The target is a proton-translocating NAD(P)(+) transhydrogenase from a Gammaproteobacteria bacterium, possibly just one domain of it. The site spans strands, loops and helical surface, mixing hydrophobic and charged side chains.

Target sequence: MQIFFPKEETNEIRATILPEVAKKFIDLGIEVSVETGLGDKVFVSDDLYAQAGAKICNDSNEALSGADIVCKINKPSSNQVALLKKNAIFVSFLDPFNEERTSF

Starting antibody Fv: VH: EVQLVESGGGLVKPGGSLKLSCAASGFTFSSFKTSWVRQSPEKRLEWVAEVGTYTGKIYYPDTLTGRFTISRDNAKNTLYLEMTSLRSEDTAMYYCASERSRDKYWGQGTLVTVSA VL: DIVMTQSPSSLAVSVGEKVTMSCRSSQSLYYDFLGILFLAWFQQKPGQSPKMLIYWASKRASGVPDRFTGSGSGTDFTLTISSVQAEDLAVYYCKQDLLPKTFGGGTKLEIK

Numbering is sequential along each chain. Antibody residues are marked VH or VL, and unmarked residues are the target's. All structures and binding outcomes here come from computation, not measurement.

Q: The first variant has alanine in place of VH Thr53, leucine in place of VH Arg102 and leucine in place of VL Phe33. The threonine hydrogen-bonds to Glu31, the arginine salt-bridges Asp68, and the phenylalanine contacts Phe25, Cys71 and Phe93. What happens?

A: The combination is predicted to impair binding. VH Ala53 holds Glu31 through a backbone hydrogen bond, VH Leu102 rests against Asp68, and VL Leu33 retains only Phe25. No single loss can be blamed.

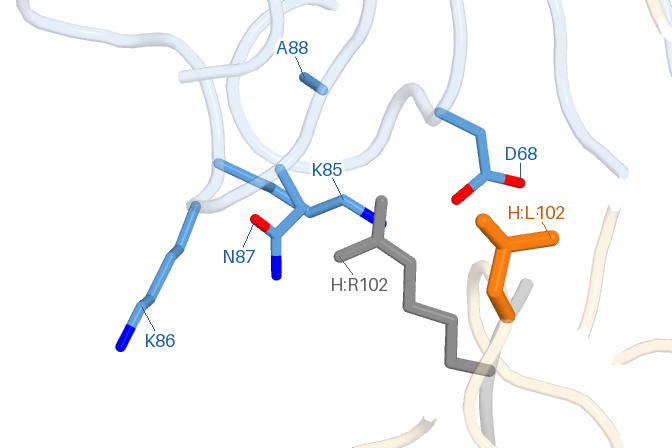
Leucine in place of VH Arg102 near Asp68 and Lys85, with the old side chain gray, the new orange and the target blue. These views use one predicted model apiece and draw its polar contacts as dashes; the text counts only contacts that most of the models share.

Q: VH Tyr54, in CDR-H2, hydrogen-bonds to Gln2 and contacts Glu31 and Lys55. What about isoleucine there, with leucine in place of both VL Phe33 and VL Ile36, which touches Ile69 and Ile89?

A: This is computed to be strongly unfavorable, and the antibody cannot be placed reliably. Losing tyrosine's ring and hydroxyl may contribute.

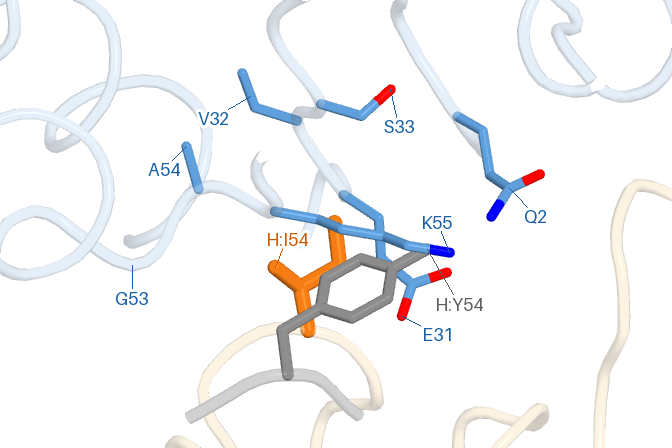
Isoleucine in place of VH Tyr54 near Gln2, Glu31 and Lys55, overlaid on the earlier pose.

Q: Consider lysine in place of VH Tyr54, glycine in place of VL Asp97 and tryptophan in place of VL Leu99. The aspartate has no steady contact, while the leucine lies against Leu28 and Gly29. How does this fare?

A: It is far inferior to the start by the score, with an uncertain binding position. Lysine might repel Lys55, and tryptophan might crowd the target's surface.

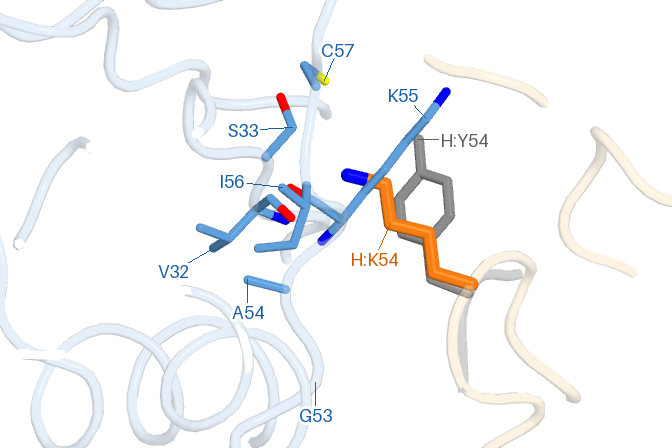
Lysine in place of VH Tyr54 near Val32 and Lys55, overlaid on the earlier pose.

Q: What follows from leucine in place of VL Phe33, beside Phe25, Cys71 and Phe93, plus tyrosine in place of VL Lys101, which has no lasting contact?

A: The pair is predicted to improve binding, and this becomes the best design so far. VL Leu33 keeps Phe93, and VL Tyr101 grazes Gly29. These sparse contacts do not explain the gain.

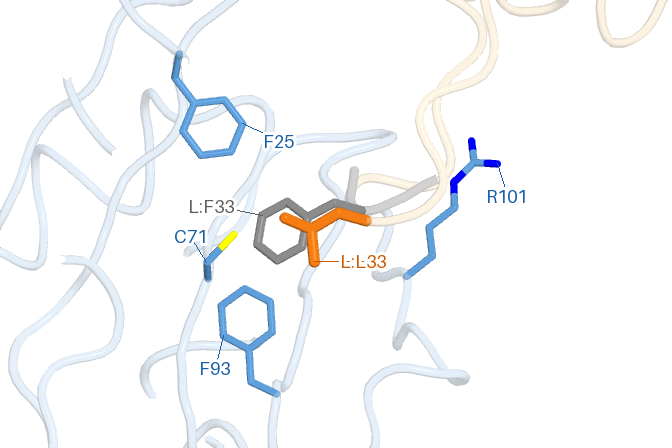
Leucine in place of VL Phe33 near Phe25, Cys71 and Phe93.

Q: VH Gly52 has no steady target contact. What does alanine in its place do?

A: It is computed to be favorable and is carried forward. Alanine makes no steady contact either, but VH Tyr59 gains a hydrogen bond to Asp27. Being less flexible than glycine, alanine may steady CDR-H2.

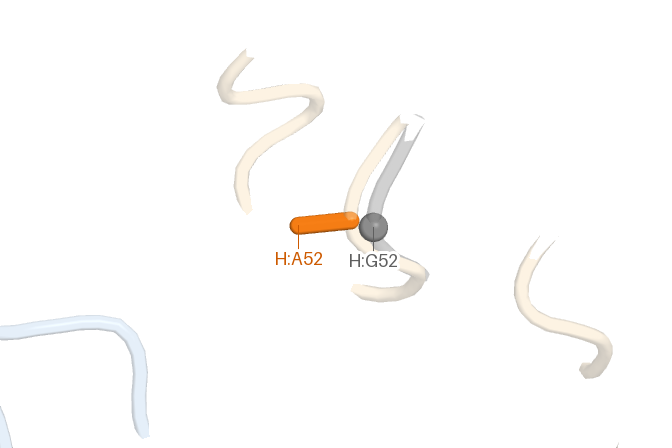
Alanine in place of VH Gly52, with no target residue close enough to draw.

Q: VL Leu34, in CDR-L1, nestles against Ile3 and Ile69. How does methionine compare?

A: The substitution is predicted to be neutral and is not kept. Methionine also reaches Ile30, while VL Tyr31 loses Phe25. This hydrophobic patch seems to accept either side chain.

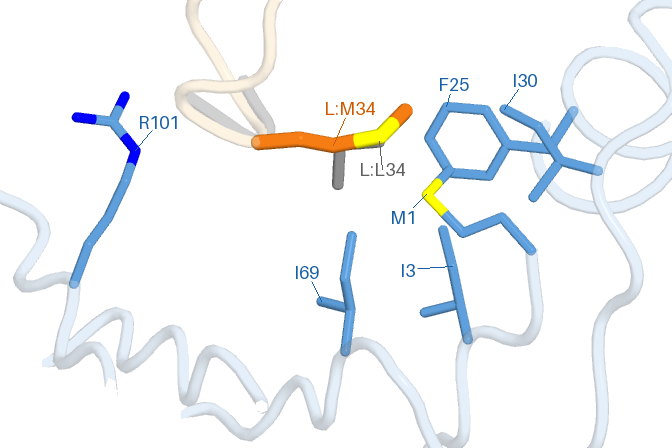
Methionine in place of VL Leu34 near Ile3, Ile30 and Ile69.

Q: VH Arg102 pairs with Asp68, sits near Lys85 and hydrogen-bonds to the backbone of Lys86 and Asn87. VL Phe38 touches Met1 and Ile30. What about glutamate and tyrosine in their respective places?

A: Predicted binding is greatly impaired. VL Tyr38 preserves the ring's contacts, but VH Glu102 finds no steady partner, and VH Tyr59 loses its bond to Asp27. Repulsion from Asp68 is plausible, though the added hydroxyl could also matter.

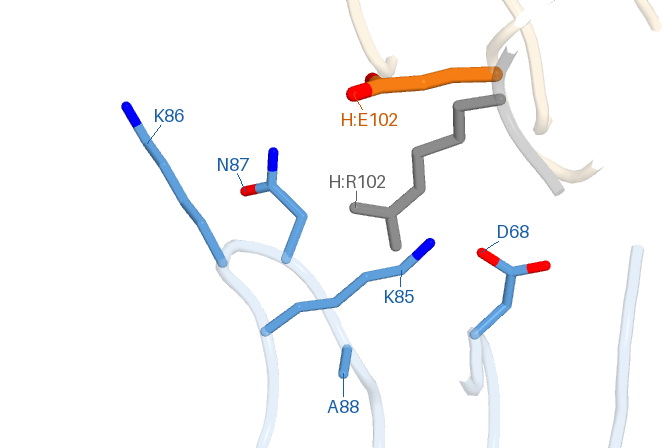
Glutamate in place of VH Arg102 near Asp68, Lys85 and Asn87.

Q: Take serine in place of VH Thr55, threonine in place of VH Arg102 and leucine in place of VL Tyr31. The originals contact Gly53, Asp68 and Phe25, respectively. What results?

A: The variant is about level by the score and is set aside. VH Ser55 and VL Leu31 keep those partners, while VH Thr102 only brushes Asp68. The salt bridge appears dispensable, perhaps because arginine also brings positive charge near Lys85.

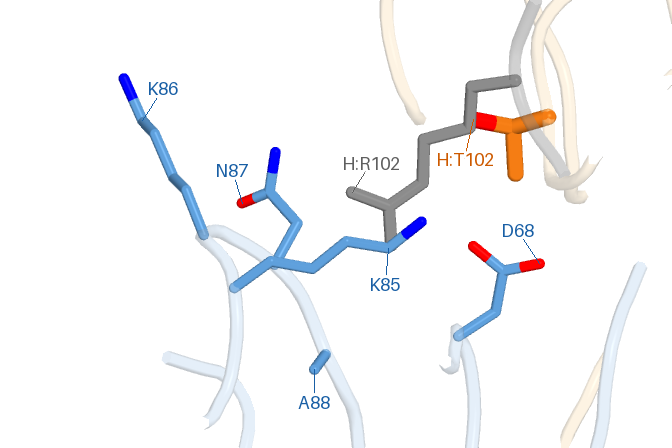
Threonine in place of VH Arg102 near Asp68 and Lys85.

Q: VL Gly35 skims Arg101, and VL Leu99 both contacts Leu28 and shares a backbone hydrogen bond with it. What about leucine in place of the glycine and glycine in place of the leucine?

A: Together they are predicted to be severely deleterious, leaving no dependable model of the complex. Added bulk could distort CDR-L1, while glycine could loosen CDR-L3 and forfeit hydrophobic contact.

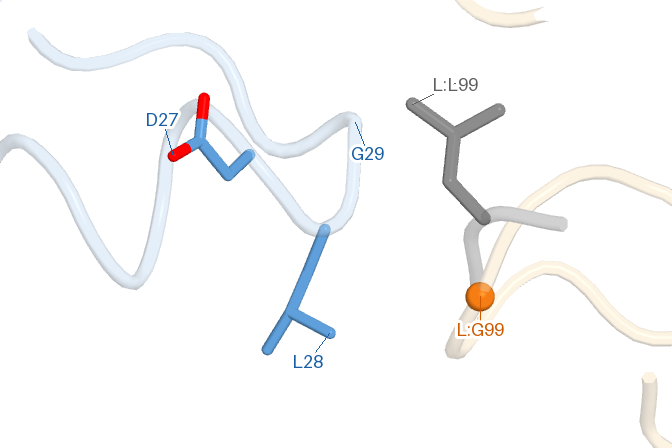
Glycine in place of VL Leu99 near Leu28 and Gly29, overlaid on the earlier pose.

Q: Suppose serine stands in place of both VH Tyr54 and VL Asp97, and phenylalanine in place of VL Leu98. The originals touch Lys55, Leu28 (faintly) and Ile30, respectively. What is expected?

A: The set is computed to be highly unfavorable, and its placement is unreliable. Serine may be too small to cover tyrosine's surface, but the CDR-L3 changes could share responsibility.

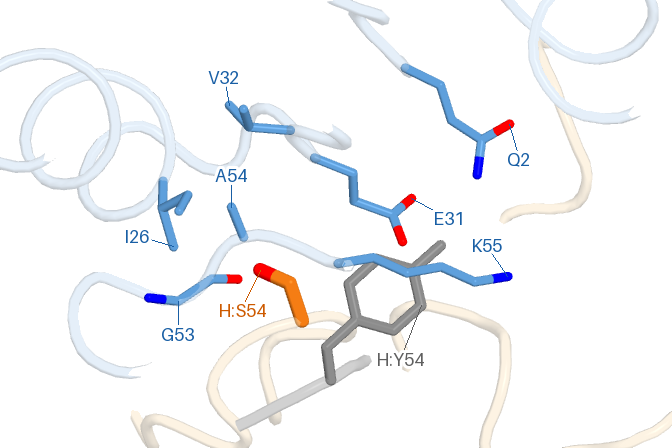
Serine in place of VH Tyr54 near Glu31 and Lys55, overlaid on the earlier pose.

Q: VH Thr53 hydrogen-bonds to Glu31, VH Lys104 has no steady partner, and VL Phe38 covers Met1 and Ile30. How do serine, glutamate and leucine fare in their respective places?

A: By the score, this variant is inferior. VH Ser53 keeps the bond and VH Glu104 stays unengaged. VL Leu38 loses Ile30, and VL Ile36 loses Ile69 and Ile89, suggesting that the ring supports neighboring packing.

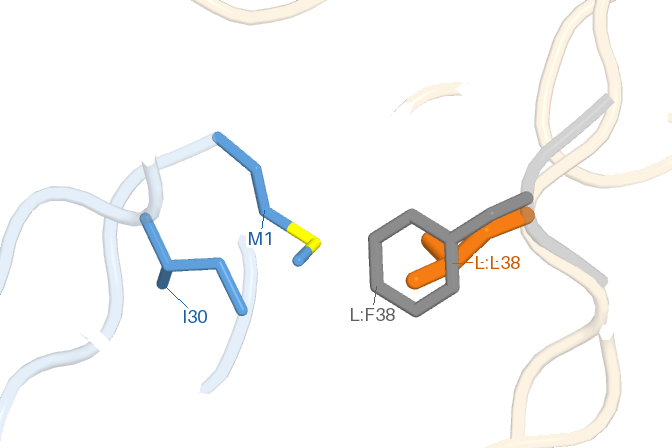
Leucine in place of VL Phe38 near Met1 and Ile30.

Q: What about phenylalanine in place of VH Tyr59, isoleucine in place of VH Arg100 and threonine in place of VL Ile36? The tyrosine hydrogen-bonds to Asp27, the arginine grazes Gln2 and Glu31, and the original isoleucine contacts Ile69 and Ile89.

A: These are predicted to be deleterious. VH Phe59 touches Asp27 without the bond, VH Ile100 disengages, and VL Thr36 makes only glancing contacts. Both the missing hydroxyl and the thinner hydrophobic packing may matter.

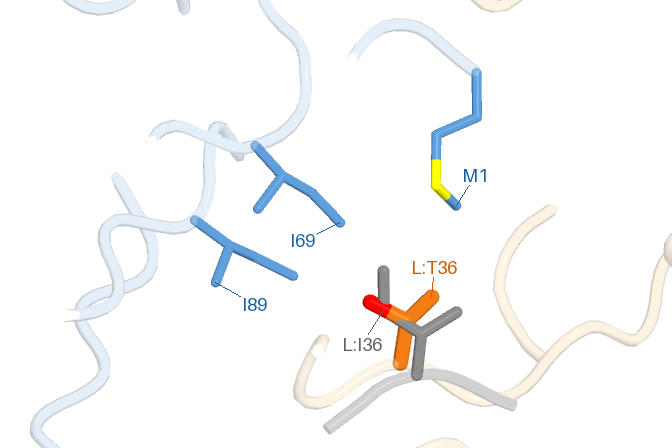
Threonine in place of VL Ile36 near Met1, Ile69 and Ile89.

Q: VH Thr53 bonds to Glu31, VH Thr55 touches Gly53, and VH Arg102 pairs with Asp68. What do alanine, serine and leucine do in their respective places?

A: They are predicted to be beneficial, giving a new best design so far. VH Ala53 bonds to Glu31 through backbone, VH Ser55 keeps Gly53, and VH Leu102 lies against Met1 and Asp68. VH Ser31, VH Phe32 and VH Tyr54 gain contacts with Gln2, suggesting closer seating. The same alanine and leucine appeared in the lower-scoring first variant, so their value probably depends on context.

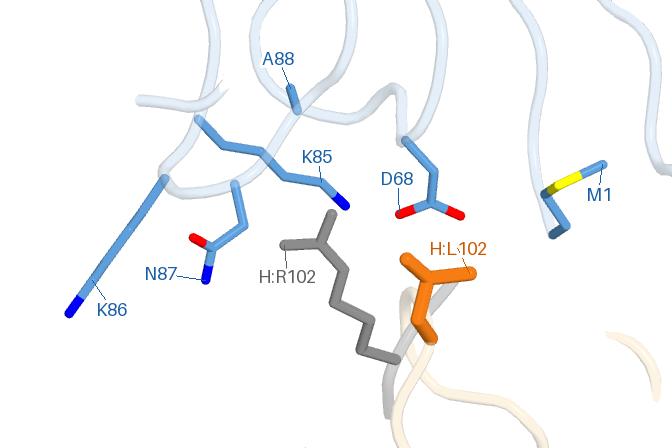
Leucine in place of VH Arg102 near Met1 and Asp68.

Q: VH Ser55 sits against Gly53. What does arginine in its place do?

A: It is predicted to impair binding. Arginine only skims Ala50, and the hydrogen bonds from VH Ser31 and VH Tyr54 to Gln2 disappear. The long side chain probably shifts the loop.

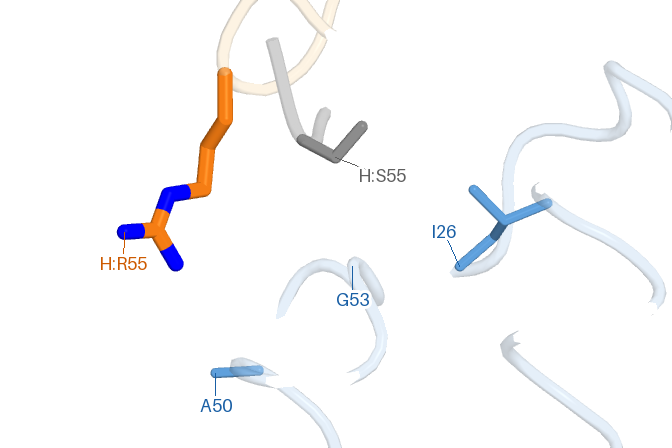
Arginine in place of VH Ser55 near Ala50 and Gly53.

Q: Consider leucine in place of both VH Tyr54 and VL Phe38, with alanine in place of VL Gly35. The tyrosine touches Gln2, Glu31, Val32 and Lys55, the phenylalanine touches Met1, and the glycine has a backbone hydrogen bond to Arg101. What follows?

A: The variant is far inferior by the score. VH Leu54 loses Val32 and the Gln2 hydrogen bond, VL Ala35 loses Arg101, and VL Leu38 scarcely reaches Met1. These losses may add up.

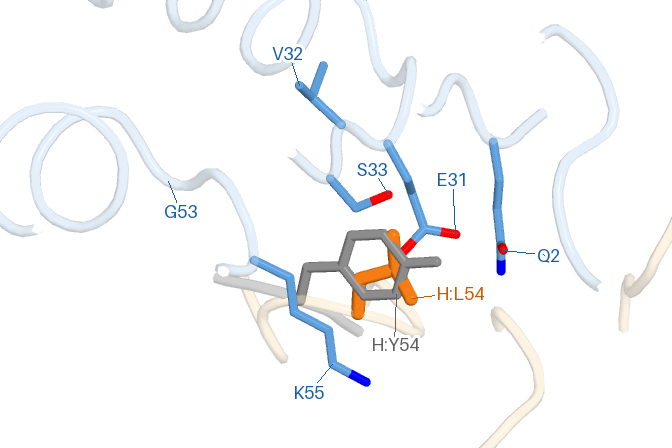
Leucine in place of VH Tyr54 near Gln2, Glu31, Val32 and Lys55.

Q: VL Leu33 now rests against Phe25. How does serine do in its place?

A: The change is predicted to be neutral and is not adopted. Serine lightly touches Phe25 and Val91, so hydrophobic bulk seems unnecessary here.

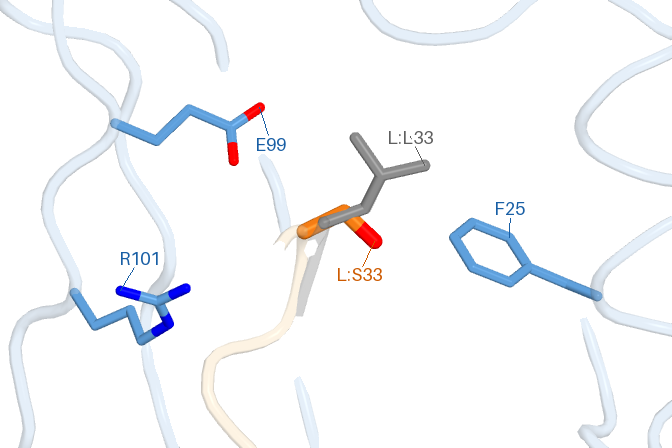
Serine in place of VL Leu33 near Phe25, Glu99 and Arg101.

The best design overall carries VH Ala52, VH Ala53, VH Ser55, VH Leu102, VL Leu33 and VL Tyr101. It is far superior to the start by the score, with a confidently predicted interface.

Final sequence: VH: EVQLVESGGGLVKPGGSLKLSCAASGFTFSSFKTSWVRQSPEKRLEWVAEVAAYSGKIYYPDTLTGRFTISRDNAKNTLYLEMTSLRSEDTAMYYCASERSLDKYWGQGTLVTVSA VL: DIVMTQSPSSLAVSVGEKVTMSCRSSQSLYYDLLGILFLAWFQQKPGQSPKMLIYWASKRASGVPDRFTGSGSGTDFTLTISSVQAEDLAVYYCKQDLLPYTFGGGTKLEIK

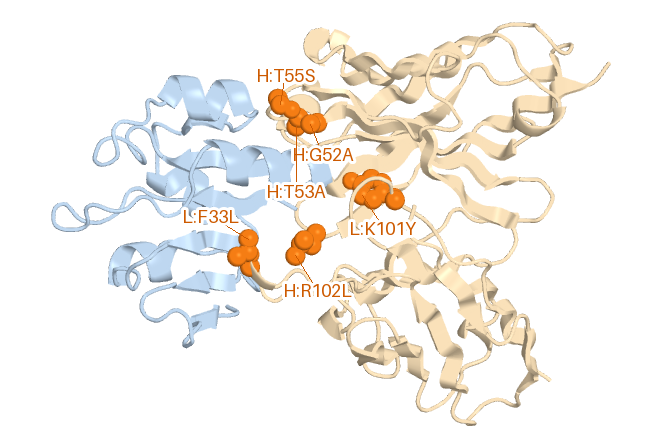
The final complex, with the target pale blue, the antibody pale orange and side chains that differ from the start as orange spheres.

The predictions favor a binder that engages Gln2, Glu31 and Lys55 with tyrosine at VH 54, flanked by small residues at VH 52, 53 and 55. Asp27 is served by the hydroxyl of VH Tyr59 and the charge of VH Lys57. The hydrophobic surface around Met1, Ile3, Leu28 and Ile69 suits nonpolar partners: VL Leu34 or VL Met34, VL Ile36, VL Phe38, VL Trp56 and VL Leu99. VH 102 can be uncharged, and VL 33 tolerates a small polar residue.

The predictions disfavor arginine at VH 55. They also argue against glutamate at VH 102 and against replacing VH Tyr54, VL Gly35, VL Ile36, VL Phe38 or VL Leu99, although that evidence comes only from combined substitutions.